The target is the CarD-like/TRCF RNAP-interacting domain-containing protein from Candidatus Dependentiae.

Target sequence: MFSLNEKVVYPGHGVARIKSLVKKTMAGKETTFYELTFLSKDVTVLVPTSNADSVGIRPLSSDEHIYTIFKLLAEPARRITHYEFTASNWNKRNKEYQNKLRTGSLTDLSEIYRDLRYIATQKELSFGEKNLLQQAEALLIEEVALVRQVSEEKAIEQLRSLCAAHRQKHTPEEFASKTKYIEIP

Starting minibinder sequence: MSEEEWLELGREFKEFIKEDGVEVKSRIIEVGGREFIVLTRPGGDMALVAILTLRGRPVIYIFLSPEDVTEEELRKLARELAEEEEARE

All structures and binding outcomes here are computed predictions, not measurements.

What happens when the starting binder receives E15G, Y61F and I62R? E15 forms a salt bridge with target R102, while Y61 and I62 graze target L46. Predicted binding is greatly reduced, and the binder cannot be placed reliably. Glycine may loosen the first helix, or arginine may suit a nonpolar surface poorly.

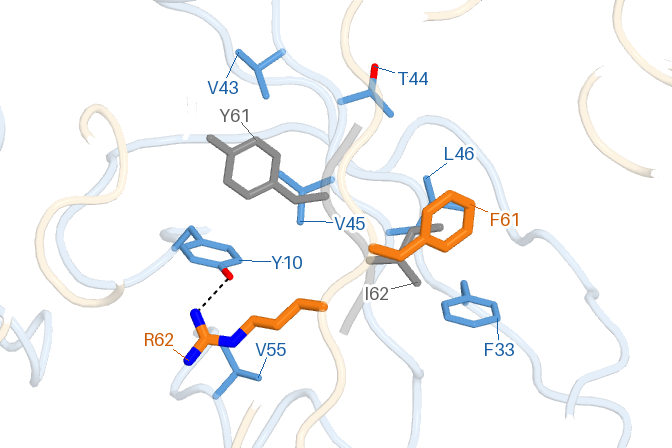
I62R and Y61F near target V45 and L46, with old side chains gray, new ones orange and target residues blue. The close-ups each come from a single predicted structure, whose polar contacts are dashed; the text goes by what most predictions agree on, which may be fewer bonds.

How does F16T fare alone? The binder's F16 rests against target Y10, P11 and H13. Predicted binding is essentially unchanged, so the start remains the running best. Threonine keeps only Y10, but new contacts elsewhere, including binder F13 against target F38, may compensate.

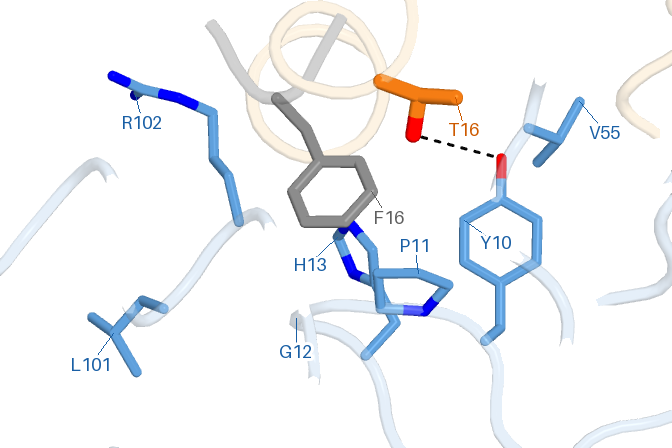
F16T beside target Y10, P11 and H13.

What about F16R with Y61L and F63S? Besides F16's contacts, binder Y61 brushes target L46, and F63 brushes target F33, P48 and N51. This candidate is predicted to bind more weakly. No dependable arrangement emerges, perhaps because the lost aromatic rings support the fold or the interface.

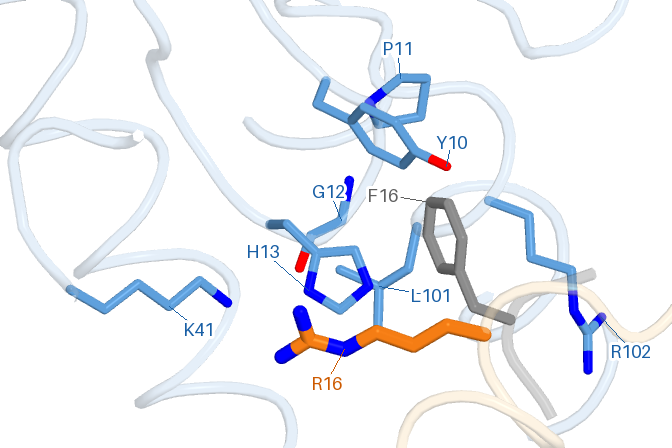
F16R, laid onto the earlier design's pose, near target Y10, P11 and H13.

What do I62Y, L64A and E73R do together? Binder I62 and L64 lightly touch target L46 and N51, respectively; E73 lies against target M26 and A27, hydrogen-bonding to the latter's backbone. The calculation disfavors the combination and leaves its placement uncertain. Reversing the charge at 73 is one possible cause.

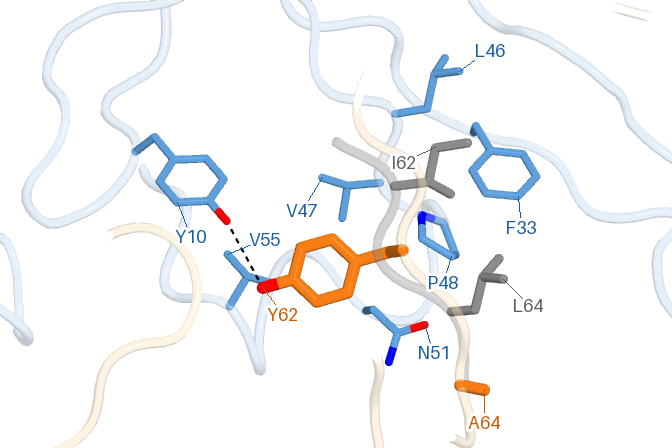
I62Y and L64A near target L46, P48 and N51.

How do L54S and P58R affect the binder? Neither old residue contacts the target consistently. The result is a large predicted gain, and this candidate becomes the running best. The binder shifts, R58 grazes target T44, and binder F16 gains contact with target F38 and a backbone hydrogen bond to target H13. Removing proline may help the binder's fourth strand pair with the target, though neither replacement is tested alone.

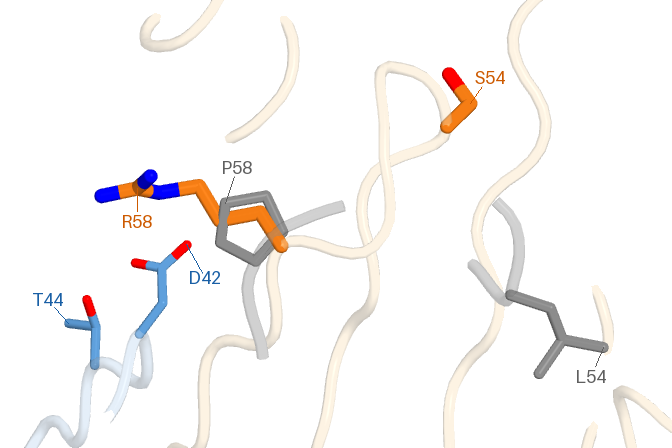
P58R and L54S with target D42 and T44.

What follows from D68A, E73M and E84R? Binder D68 and E73 touch target M26, E73 also bonds to the backbone of target A27, and E84 has no regular partner. The modelled interaction gets much weaker, with no trustworthy placement. Methionine cannot reproduce glutamate's hydrogen bonding, which may contribute.

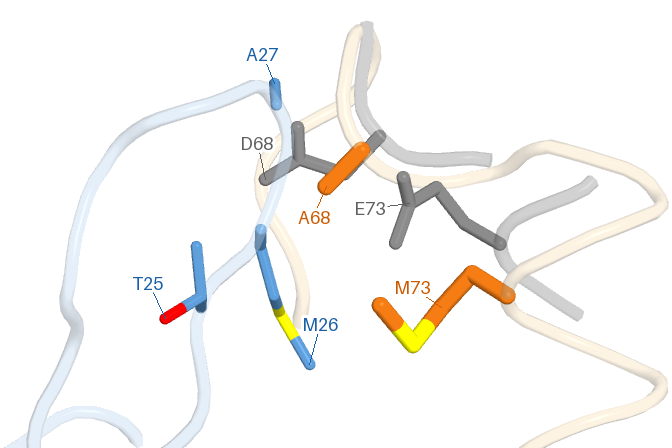
E73M and D68A near target T25, M26 and A27.

How does a candidate with K18Q, M46W and K76T compare? Binder K18 contacts target H13 and Q135, M46 sits against target P48 and N51, and K76 hydrogen-bonds to the backbone of target T25. It is predicted to bind far more weakly. The binder moves, and none of the new residues holds a contact. Tryptophan may be too bulky here, and threonine too short.

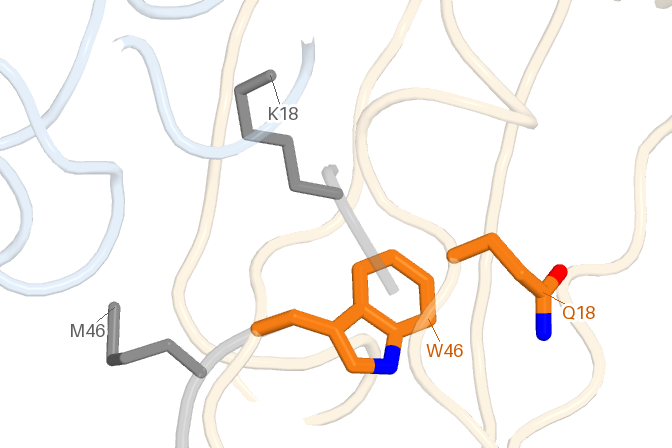
K18Q and M46W, with the old binder laid onto the new pose and no target residue close enough to draw.

What comes of pairing E73A with L77W? Binder E73 touches target M26 and bonds to the A27 backbone, while L77 meets target K24 and M26. A large predicted loss results. Tryptophan keeps leucine's partners and adds target F33 and L46, but alanine loses contact, and binder K18 lets go of target H13 and Q135. The added nonpolar contact apparently cannot offset these losses.

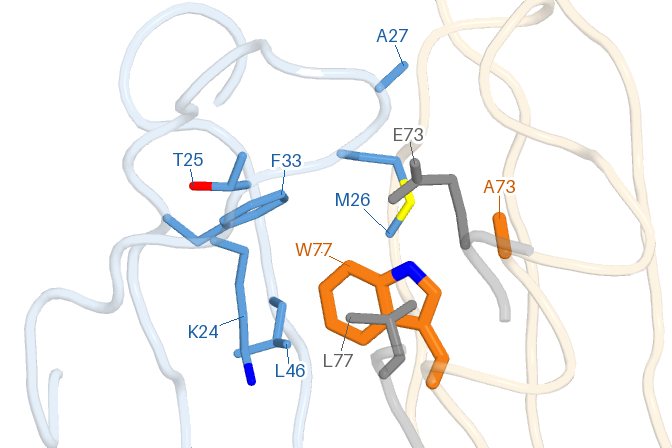
L77W and E73A among target K24, M26, A27, F33 and L46.

Where do V31R, V59I and L64E lead? Binder V31 has no stable target contact, V59 pairs backbone to backbone with target T44, and L64 leans on target M26 and F33. Predicted binding is improved, and all three replacements enter the running best. In a shifted pose, E64 forms a salt bridge with target K29, touches P48 and hydrogen-bonds to S50. Binder I59 skims target T44, R31 has no partner, and R58 bonds to the backbone of target D42. Glutamate plausibly suits the nearby lysine, though its contribution is not isolated.

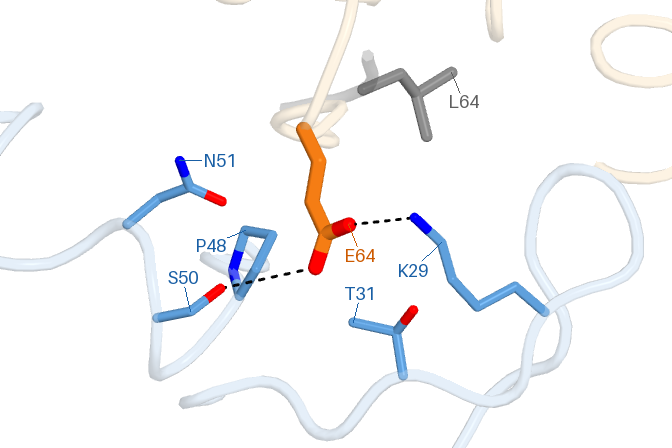
L64E near target K29, P48 and S50, with the old binder laid onto the new pose.

What is the effect of E19P with E64T? Binder E19 just reaches target R102, whereas E64 engages target K29, P48 and S50. The calculation strongly disfavors this pair. Proline retains the faint R102 contact, but threonine meets only target N51. Losing the salt bridge is a likely cost, and proline may also strain its loop.

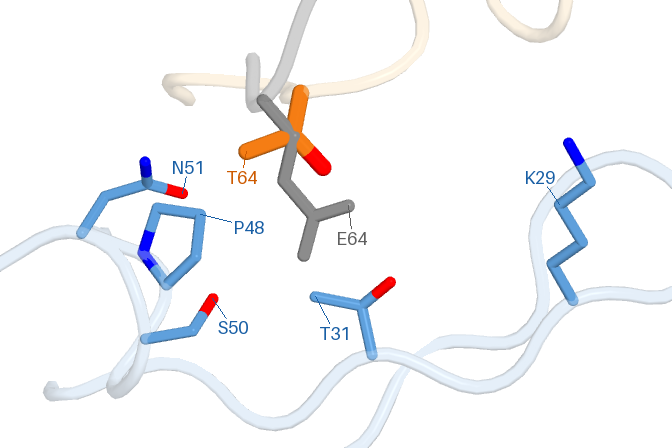
E64T near target K29, S50 and N51.

How do I60Q and E80Y fare? Binder I60 covers target V43 and V45 and shares backbone hydrogen bonds with T44 and L46; E80 forms a salt bridge with target K24. Predicted binding is sharply reduced, and the complex is too uncertain to read. Glutamine probably matches the valines poorly, and tyrosine lacks the charge to pair with lysine.

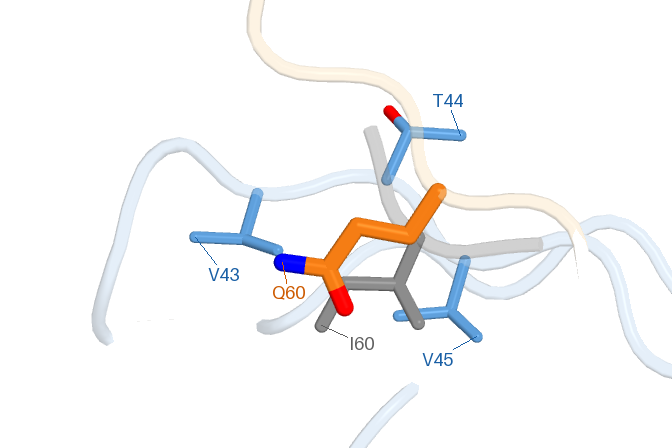
I60Q beside target V43, T44 and V45.

What if the replacements are R58F and E64N? Binder R58 touches target V43 and bonds to the backbones of D42 and T44, while E64 pairs with target K29. The modelled interaction becomes much weaker. F58 keeps only the backbone pairing with T44, and N64 hydrogen-bonds to target S50 and N51 without a salt bridge. Either lost charged side chain could account for the result.

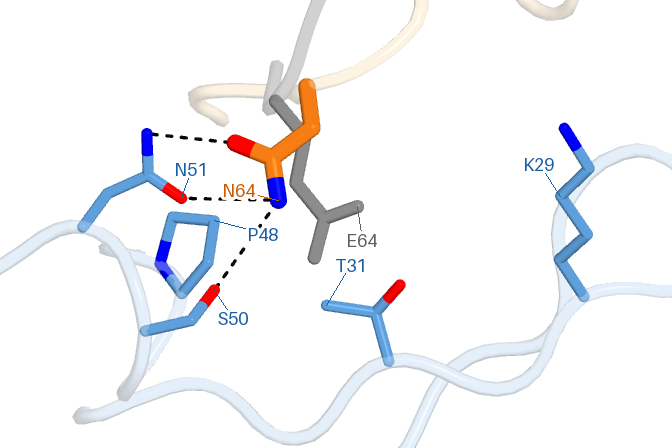
E64N with target K29, S50 and N51.

What do F13I, E19D and L77D change? The old binder residues make glancing contact with target V43, R102 and K24, respectively. The outcome is a predicted loss. As the binder shifts, I13 and D19 hold no contacts, while D77 meets target M26 and bonds to the A27 backbone. Binder M46 leaves target N51 and V55, which may outweigh the new bond.

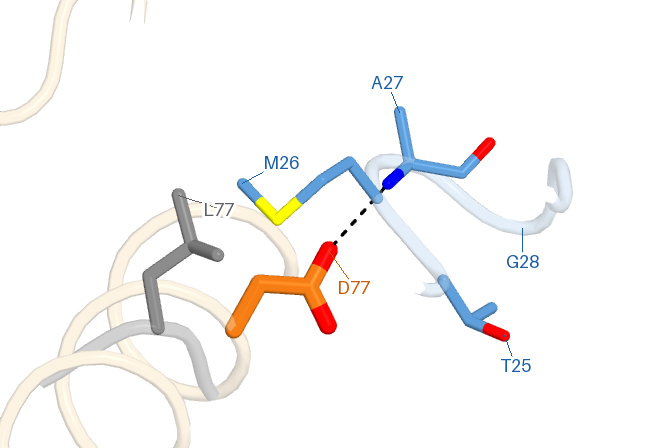
L77D near target M26 and A27, with the old binder laid onto the new pose.

How does the binder respond to I59V and I62L? I59 skims target T44; I62 pairs with the backbone of target L46 and nestles against V47 and P48. This candidate is predicted to bind much more weakly. V59 brushes target T44 and L46, and L62 keeps the backbone pairing and V47 but loses P48. Side-chain shape along this strand may matter even when the chemistry is similar.

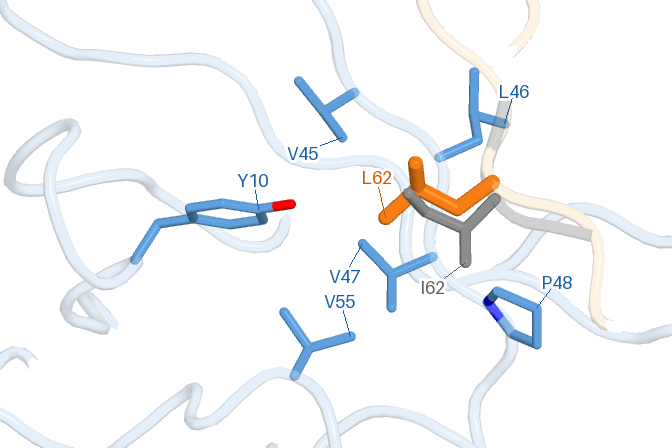
I62L beside target L46, V47 and P48.

And what does I59V do by itself? The binder's isoleucine has only its light contact with target T44. The predicted loss is large, so the previous result need not be due to I62L. Valine again grazes target T44 and L46, which explains little. Elsewhere, binder M46 loses target N51 and V55, and I62 loses target V47, suggesting an indirect effect on how the binder sits.

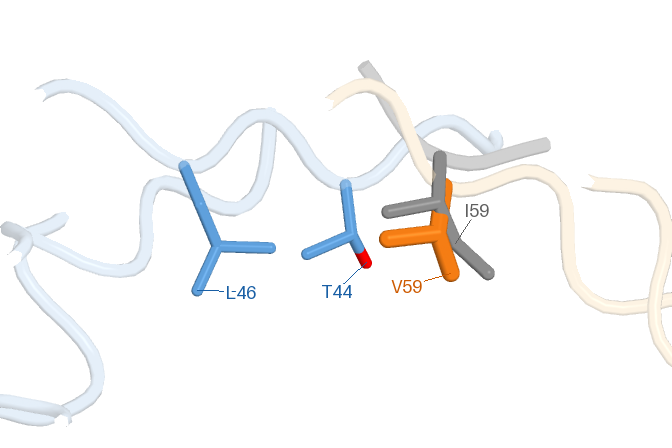
I59V with target T44 and L46.

What happens with F63I and D68M? Binder F63 lies against target M26, and D68 against target A27. Predicted binding is reduced. Neither new side chain keeps a target contact, and the binder shifts, drawing its M46 away from target N51 and V55. The original pair may help hold it beside the target's M26 and A27.

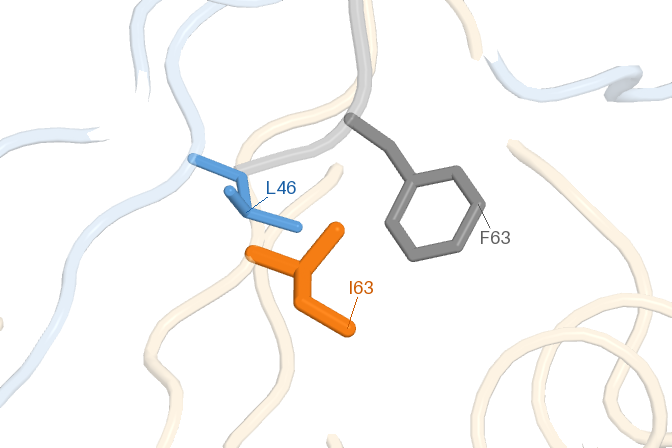
F63I near target L46, with the old binder laid onto the new pose.

How does R31V, a return to the starting residue, compare? Binder R31 makes no lasting contact with the target. The candidate is predicted to bind more tightly and becomes the running best. Valine makes no such contact either, so the interface offers no explanation. Its preference for strands may stabilize the binder's own sheet.

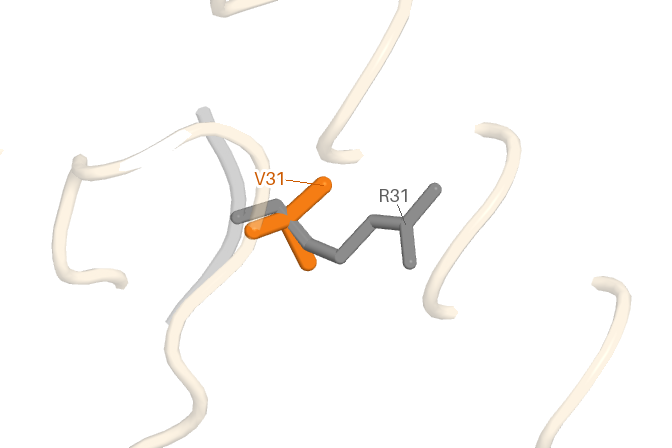
R31V, with no target residue near enough to be drawn.

What results from R55S with E64N? Binder R55 has no regular target partner, while E64 forms its salt bridge with target K29 and touches P48. The calculation disfavors this candidate. S55 stays out of contact, and N64 keeps P48 and hydrogen-bonds to target N51 but loses K29. Every candidate that removes E64 fares worse, consistent with a useful charge, although each carries another replacement.

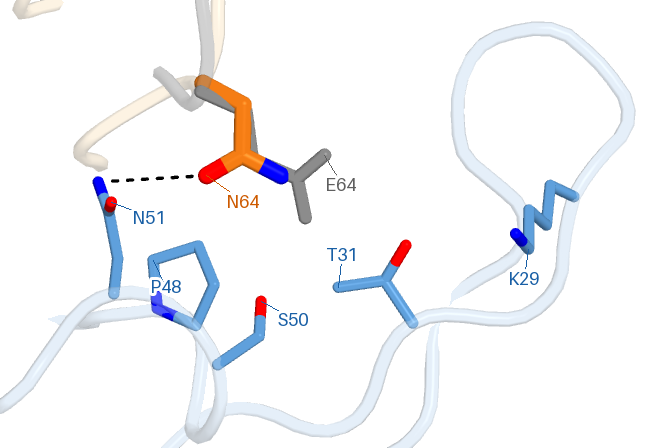
E64N near target K29, P48 and N51.

The overall best is the candidate produced by R31V. It differs from the start by L54S, P58R, V59I and L64E, and is predicted to bind far more tightly, with a confidently modelled interface.

Its sequence: MSEEEWLELGREFKEFIKEDGVEVKSRIIEVGGREFIVLTRPGGDMALVAILTSRGRRIIYIFESPEDVTEEELRKLARELAEEEEARE

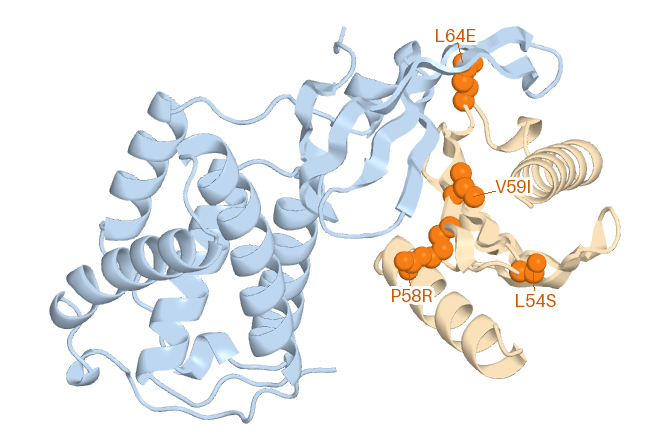
The whole final complex, with the target pale blue, the binder pale orange and side chains that differ from the start as orange spheres.

The predictions favor a binder strand whose positions 58, 60 and 62 pair with the backbone of target T44 and L46. Arginine at 58 reaches the backbone of target D42, and isoleucines at 60 and 62 cover the nonpolar target residues V43, V45, V47 and P48. Single replacements favor isoleucine over valine at 59 and valine over arginine at 31, despite little or no target contact.

Around that strand, the favored design sets the nonpolar F16 against target H13, F38, K41 and V43, M46 against target N51, S54 and V55, and the aromatic Y61 and F63 against target L46 and M26. Glutamates at 64 and 80 complement target K29 and K24, while binder E73 and K76 hydrogen-bond to the target backbone at A27 and T25.

Mostly on the evidence of combined replacements, the predictions argue against proline at 58, polar or charged side chains at 60 and 62, a neutral residue at 64, and giving up glutamate at 73.